Client: What is the target?

Consultant: It is an SseB protein N-terminal domain-containing protein from Pseudonocardiales, possibly just one domain of it. The site centers on a strand running into a loop, flanked by a helix, an acidic patch and the N-terminal segment.

Client: The target sequence is: MEDRPVIPPMVYLACDSVDGDDFIVHVRATKDDERAVFVYSAYDRLLNCCGPHQRWVVLPTRNLERVAEHVHFDMILIDIEMPEELRRKAA

The starting antibody Fv, with heavy chain (HC) and light chain (LC) each numbered sequentially, is: VH: QVQLVQSGAEVKKPGSSVKVSCRASGGILSNFYISWVRQAPGQGLEWMGGINTVSGTAHYAQKFQGRVTITADASTSTAYMELSSLRSEDTAVYYCARVLRLKLAGSPHPLSLLVYWGQGTLVTVSS VL: AIRMTQSPSSVSASVGDRVTITCRASQSDGILLAWYQQKPGKAPKLLIYSNTTLLSGVPSRFSGSGSGTDFTLTISSLQPEDFATYYCQQSENYPVTFGPGTKVDIK

Folding the sequences together gives this model.
């Protein structure tokens, strides 16, 4: 493996909704009943993994643990493909 | 704000057992993995084990296998660590910590980060 | 289990000095490291995860680097509040293992 993934200073957080400064983070139960959120290191990575209709917000990577203070989850998935059945469709 | 509040200090005799509690309060931390870490006076951090409170699956460091039991009660958001057959070298501060896991594409395993820590519980084992 | 070592075991330094702490893992292949700061009488505090990512509120004078088996925590300009013991941690495999710690004393 040439490089391990390096987490950039800003990440794209997958959301169920975004309305101005208000957003609802997309949270998924894993097969081991852990609750996970999806983040992406670049916009093209988000497009490839989630498709063109995924909503998102940008936040500093150093703040990922602060999201956990407000949203119930215990795992962060970085650059992981969104399962097709969960992908957002056109309105 | 997230808080982990542990039970108070204990003085124990060799050969007895101690059970330390760790209650999550504030925020949303009915969360699902708690680690236990101890620190003897003047020594480093030593991971003892942890529990996934949803599945009830516990993992133990080999050094403590057979002497430690880690359990959780989700209805009270409390984890417990019981250490039996106490010896003087078990004198330490015992910490609980909430685990946040980080899974990267290309990594074989998630990272386990100990983000929120309890205040610690001093257990003194003396004859 | 992955064995972690740290060096130096302790260092005395003056305010304003650059302090470098190294951590070495017994195995490599995909280890990502966390760094913790512990002040006397307090629980440890997570500073850095994934080798280089600072938590919010951690001063920018702290930085992490390294890959494979060799990792470094650097304090670019030591401040009085940085008196503490620093631990590295690997967590990709159970059991979770910590380095033995590096004590930083301010002269």
């Amino acid at each position: 493996m040439e490089d391990r993934p390096v987490i950039p200073p800003m990440v794209y957080l997958a959301c169920d909704s975004v309305d101005g400064d208000d957003f609802i983070v997309h949270v998924r139960a894993t097969k081991d009943d852990e609750r996970a959120v999806f983040v992406y290191s670049a916009y093209d990575r988000l497009l490839n993994c989630c498709g063109p209709h995924q909503r998102w917000v940008v936040l500093p990577t150093r703040n990922l643990e602060r999201v956990a203070e407000h949203v119930h989850f215990d795992m962060i998935l970085i650059d992981i493909e969104m399962p097709e059945e969960l992908r957002r469709k056109a309105a | 704000q997230v808080q982990l509040v542990q039970s108070g200090a204990e003085v124990k005799k060799p050969g007895s057992s101690v059970k330390v509690s760790c209650r999550a309060s504030g925020g949303i931390l009915s969360n699902f993995y708690i680690s236990w870490v101890r620190q003897a006076p003047g020594q480093g951090l030593e991971w003892m084990g942890g529990i996934n409170t949803v599945s009830g699956t516990a993992h133990y460091a080999q050094k403590f296998q057979g002497r430690v039991t880690i359990t959780a009660d989700a209805s009270t958001s409390t984890a417990y660590m019981e250490l039996s057959s106490l010896r003087s070298e078990d004198t330490a501060v015992y910490y609980c910590a909430r685990v946040l896991r980080l899974k990267l594409a290309g990594s074989p395993h998630p990272l386990s980060l100990l983000v929120y820590w309890g205040q610690g519980t001093l257990v003194t084992v003396s004859s | 289990a992955i064995r972690m070592t740290q060096s130096p075991s302790s260092v005395s330094a003056s305010v304003g000095d650059r302090v470098t702490i190294t951590c070495r893992a017994s195995q490599s292949d995909g280890i990502l490291l966390a760094w913790y700061q512990q002040k006397p009488g307090k629980a440890p505090k997570l500073l850095i995860y994934s080798n280089t990512t600072l938590l919010s509120g951690v001063p920018s004078r702290f930085s992490g680097s390294g890959s494979g088996t060799d990792f470094t925590l650097t304090i670019s300009s030591l401040q009085p509040e940085d008196f503490a013991t620093y631990y590295c941690q690997q967590s990709e495999n159970y059991p979770v293992t910590f380095g033995p710690g590096t004590k930083v004393d301010i002269k």

How do they meet?

Consultant: Every structure and binding effect here is inferred by computation, not observed. In CDR-H3, HC Arg101, Lys103 and Ala105 pair their backbone with target Asp74, Ile76 and Ile78. CDR-L2 lies against the helix around target Arg62 and Glu65.

Client: What happens with HC asparagine 31 to arginine and HC valine 115 to isoleucine?

Consultant: The variant ranks better than the start and becomes the incumbent. HC Asn31 only grazes target His72, and HC Val115 target Glu65, while neither replacement holds a lasting contact. Hydrogen bonds to target Arg4 also disappear, so the contacts don't explain the gain.

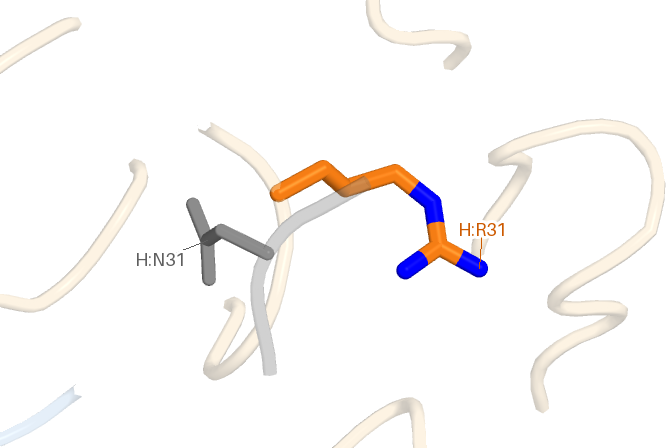
HC asparagine 31 to arginine, with no target residue near enough to draw; close-ups show old side chains in gray, new ones in orange and target residues in blue. These views use one predicted model apiece and draw its polar contacts as dashes; a bond that most other predictions lack is treated as absent in the text.

Client: And HC tyrosine 33 to isoleucine with LC threonine 53 to isoleucine?

Consultant: Predicted binding is stronger, and both carry forward. In CDR-H1, Tyr33 merely brushes target Asp74, whereas Ile33 rests against Glu34 and Asp74. In CDR-L2, Thr53 meets target Thr61, and Ile53 adds Ile7 and Arg62. Closer nonpolar packing plausibly helps, though neither substitution can be credited alone.

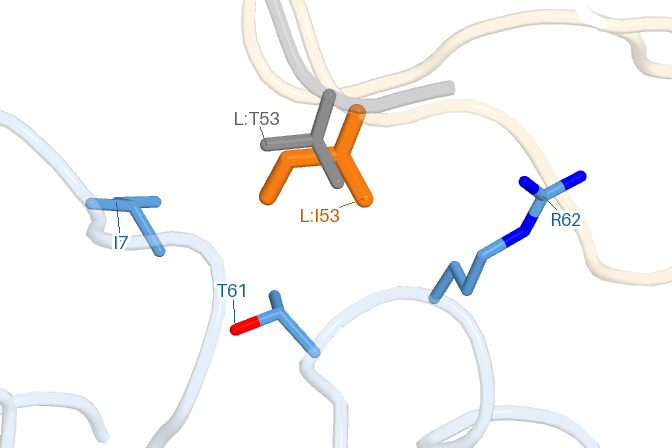
LC threonine 53 to isoleucine, with target Ile7, Thr61 and Arg62.

Client: What about HC valine 54 to threonine and HC leucine 104 to isoleucine?

Consultant: This pair ranks higher and joins the incumbent. In CDR-H2, a marginal contact with target Asp33 fades. HC Leu104 touches target Ile78, while Ile104 spans Ile7 and Ile78. Its branching may suit that hydrophobic surface, but Thr54 could also contribute.

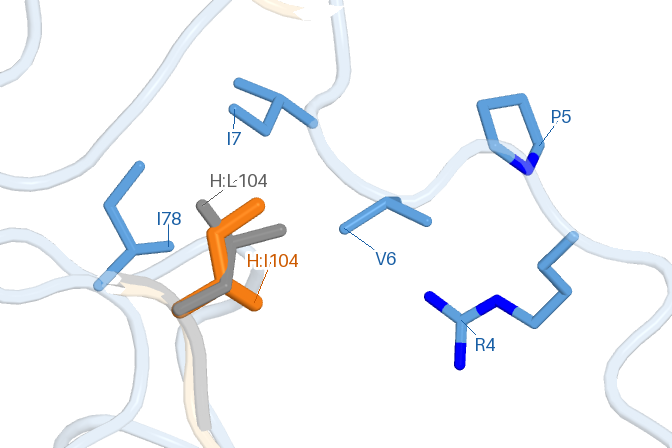
HC leucine 104 to isoleucine, with target Arg4, Pro5, Val6, Ile7 and Ile78.

Client: How does HC asparagine 52 to valine fare with LC leucine 55 to lysine?

Consultant: It ranks worse, so the incumbent stays. HC Asn52 hydrogen-bonds to the backbone of target Asp33, which valine's side chain cannot do. LC Lys55 keeps leucine's contact with target Glu65, but forms no salt bridge and loses a backbone hydrogen bond to Arg62. Either loss could matter.

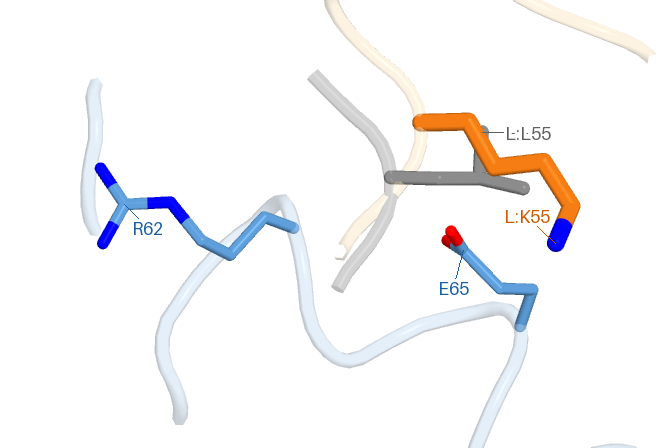
LC leucine 55 to lysine, with target Arg62 and Glu65.

Client: Take HC isoleucine 28 to glutamine and HC arginine 98 to tryptophan.

Consultant: Predicted binding is weaker, and neither is kept. HC position 28 is peripheral with either residue. HC Arg98 donates a hydrogen bond to the backbone of target Phe73, whereas tryptophan only skims Ala68 and Phe73. HC Asn52 also loses its bond to target Asp33, so the bulky ring may unsettle the surrounding fit.

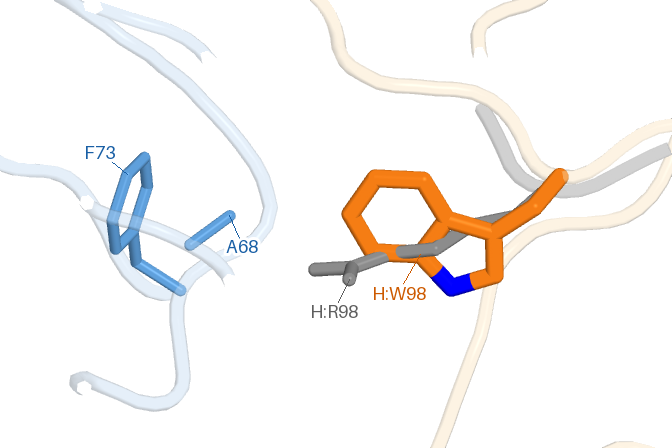
HC arginine 98 to tryptophan, with target Ala68 and Phe73.

Client: What of HC arginine 101 to tyrosine with LC serine 56 to glutamate?

Consultant: That variant ranks far lower and is dropped. HC Tyr101 preserves the backbone pairing and the contact with target Met75, but not arginine's salt bridge to Glu34. LC Glu56 gains a salt bridge to target Arg66 while giving up serine's hydrogen bonds to Glu65. The new charge pair apparently cannot make up for those losses, and the blame can't be divided.

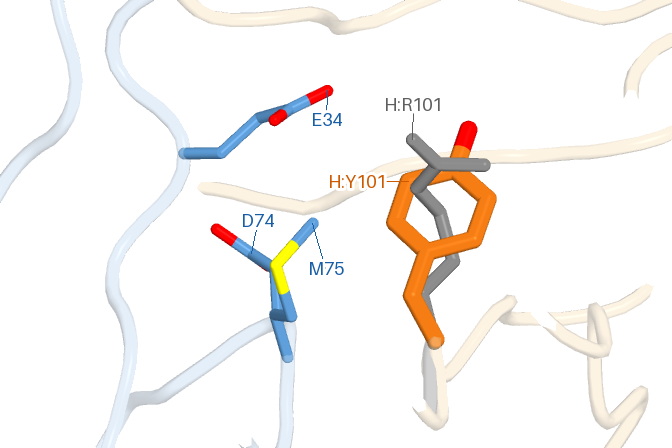
HC arginine 101 to tyrosine, with target Glu34, Asp74 and Met75.

Client: And HC serine 107 to tyrosine?

Consultant: On its own, this substitution ranks better, giving a new incumbent. HC Ser107 has no persistent contact at this stage, but the tyrosine reaches target Val6, as LC Leu32 now does too. The larger ring probably helps by covering part of the N-terminal segment.

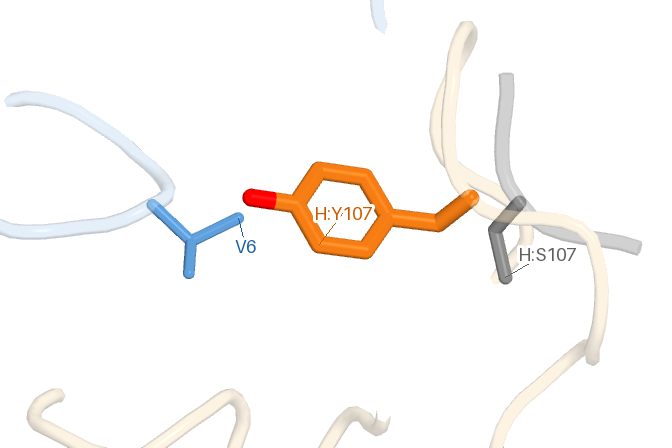
HC serine 107 to tyrosine, with target Val6.

Client: What does HC leucine 100 to tyrosine do?

Consultant: The ranking is about the same, so leucine remains. Both side chains lie against target Phe73 and Asp74. HC Arg98 gains a salt bridge to target Asp74, while LC Ser56 loses touch with Arg66. There seems to be room for a ring here, but no net reward.

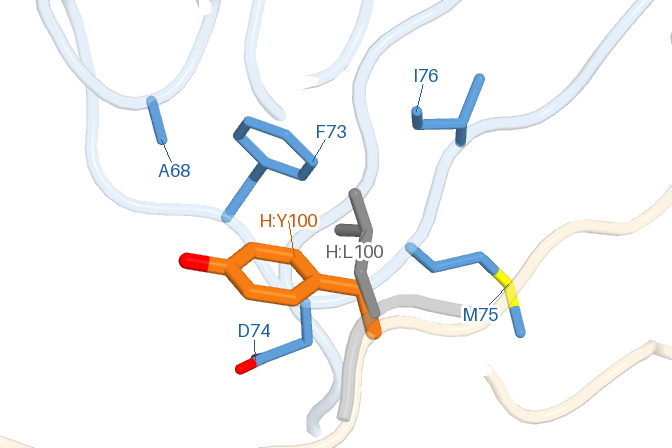
HC leucine 100 to tyrosine, with target Ala68, Phe73, Asp74, Met75 and Ile76.

Client: How about HC lysine 103 to glutamate?

Consultant: Predicted binding is essentially unchanged, and the incumbent stands. Either residue pairs its backbone with target Ile76 and Ile78 and leans on Leu77; glutamate adds Met75. Since the charge reverses without consequence, this position likely works through its main chain and the aliphatic stem of its side chain.

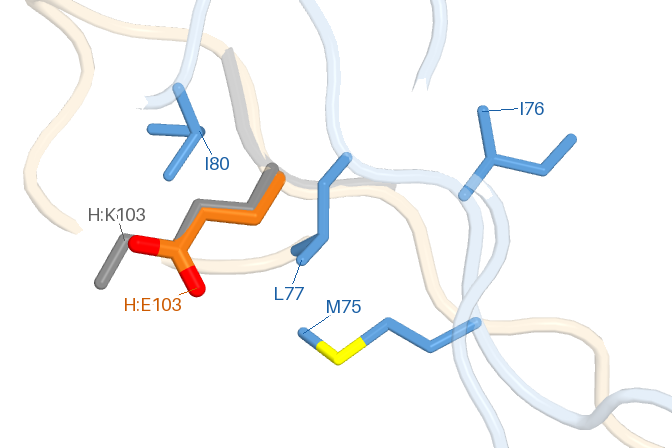
HC lysine 103 to glutamate, with target Met75, Ile76, Leu77 and Ile80.

Client: And LC serine 50 to glycine?

Consultant: It ranks higher and is adopted. LC Ser50 sits at the fringe of target Val6 and Ile7, and glycine makes no stable contact. HC Lys103 gains target Ile80, while the Val6 contacts go and HC Ile104 leaves Ile7. Removing the side chain may let the loops resettle, but the contacts offer no clear explanation.

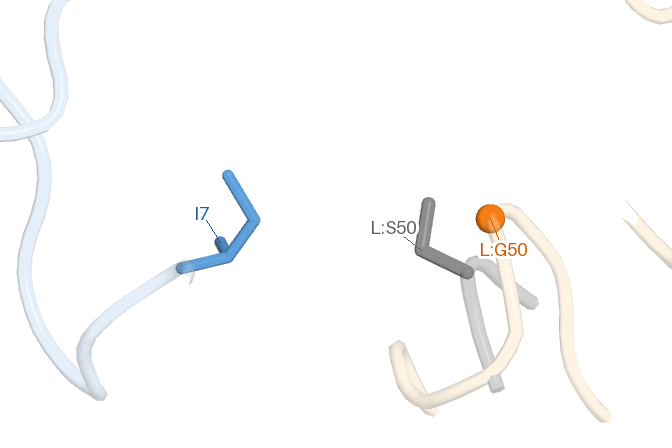
LC serine 50 to glycine, with target Ile7.

Client: What comes of HC leucine 100 to histidine plus LC leucine 55 to serine?

Consultant: They rank roughly level with the incumbent and aren't retained. HC His100 keeps target Phe73 and Asp74, trading leucine's contact with Ile76 for a hydrogen bond to the Phe73 backbone. LC Ser55 gives up leucine's contact with target Glu65, and LC Ser56 loses a hydrogen bond to it. A gain could be masking a loss, or both changes could be neutral.

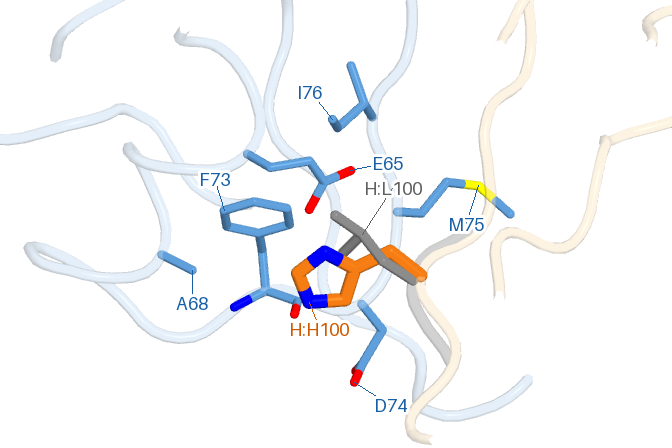
HC leucine 100 to histidine, with target Glu65, Ala68, Phe73, Asp74, Met75 and Ile76.

Client: Consider HC tyrosine 107 to glycine with LC glycine 30 to arginine.

Consultant: Predicted binding is far weaker, so both are discarded. HC Tyr107 now lies against target Arg4, and glycine leaves that contact empty. LC Gly30 is just within reach of Arg4, but arginine there finds no partner, perhaps because like charges repel. LC Ser56 also loses its hydrogen bonds to target Arg62 and Glu65, suggesting a wider shift.

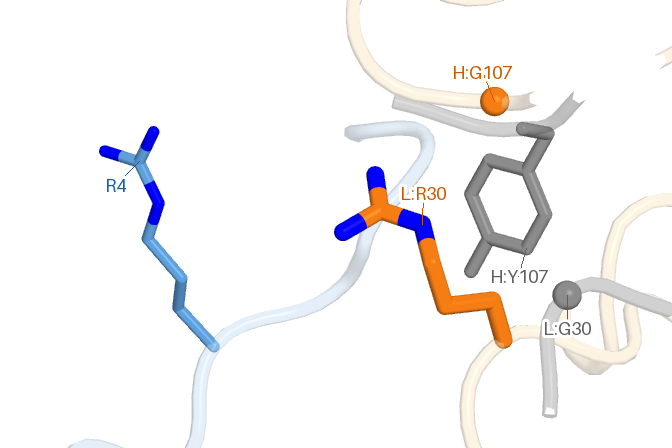
LC glycine 30 to arginine and HC tyrosine 107 to glycine, with target Arg4.

Client: What about HC arginine 31 to aspartate?

Consultant: The ranking hardly moves, and arginine stays. In the incumbent, HC Arg31 touches target His72 and bonds to it through the backbone. Aspartate keeps that bond and adds one to target Arg35, but loses the packing. Positive charge appears unnecessary here.

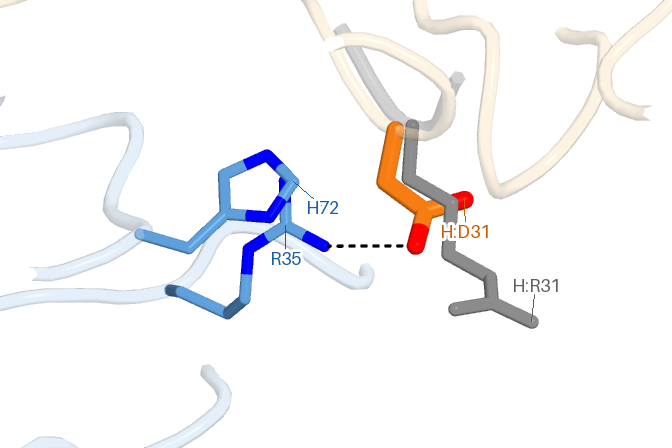
HC arginine 31 to aspartate, with target Arg35 and His72.

Client: And HC leucine 102 to lysine with HC tyrosine 107 to aspartate?

Consultant: This variant ranks far worse and is set aside. HC Leu102 covers target Ile76 and Ile78, whereas lysine keeps only Ile76 and brings a charge to a hydrophobic patch. HC Asp107 replaces ring packing with a salt bridge to target Arg4, and LC Ser56 loses its bonds to Glu65. Poorer nonpolar coverage is a plausible cause, though the substitutions aren't separated.

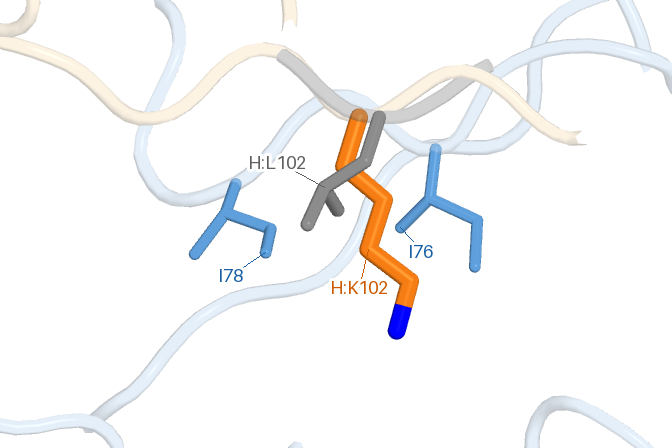
HC leucine 102 to lysine, with target Ile76 and Ile78.

Client: How does HC isoleucine 33 to leucine compare?

Consultant: It ranks about equally, leaving the incumbent in place. Both isomers sit against target Glu34 and Asp74, so the exact branching seems unimportant.

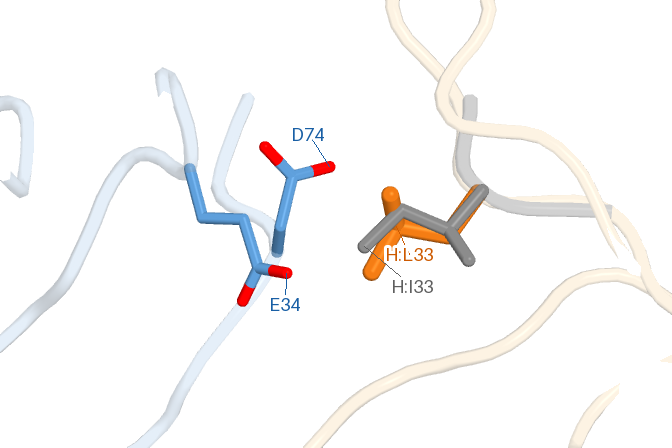
HC isoleucine 33 to leucine, with target Glu34 and Asp74.

Client: Which design is best overall?

Consultant: The incumbent, which ranks far better than the start and has a confidently predicted interface. It carries HC Arg31, Ile33, Thr54, Ile104, Tyr107 and Ile115, with LC Gly50 and Ile53. Its sequence is: VH: QVQLVQSGAEVKKPGSSVKVSCRASGGILSRFIISWVRQAPGQGLEWMGGINTTSGTAHYAQKFQGRVTITADASTSTAYMELSSLRSEDTAVYYCARVLRLKIAGYPHPLSLLIYWGQGTLVTVSS VL: AIRMTQSPSSVSASVGDRVTITCRASQSDGILLAWYQQKPGKAPKLLIYGNTILLSGVPSRFSGSGSGTDFTLTISSLQPEDFATYYCQQSENYPVTFGPGTKVDIK

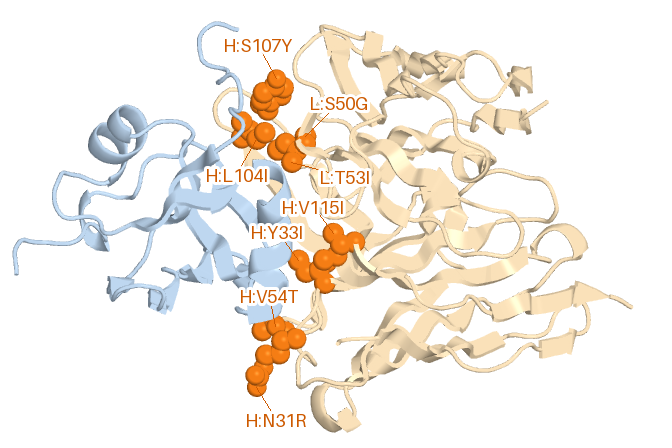
The whole final complex, with the target in pale blue, the binder in pale orange and side chains that differ from the start as orange spheres.

Client: So what does this target want from a binder?

Consultant: The predictions favor a CDR-H3 whose backbone, at HC 101, 103 and 105, pairs along target Asp74 to Ile78. Around it they favor aliphatic side chains at HC 102 and 104 over target Ile76 and Ile78, at HC 33 beside Glu34 and Asp74, and at LC 53 against Ile7 and Thr61. The gains with support from single substitutions are tyrosine at HC 107, by the target's N-terminal segment, and glycine at LC 50.

They also favor keeping HC Arg101 for target Glu34, HC Arg98 for the Phe73 backbone and LC Ser56 for Arg62 and Glu65, although that evidence comes from paired substitutions. HC 31 and 103 tolerate either charge, and HC 100 accepts a ring.

With the same caveat about pairs, the predictions argue against lysine at HC 102, valine at HC 52, lysine at LC 55, arginine at LC 30, aromatics at HC 98 or 101, and shrinking HC 107. A new salt bridge bought at the cost of existing packing or hydrogen bonds is not expected to strengthen binding.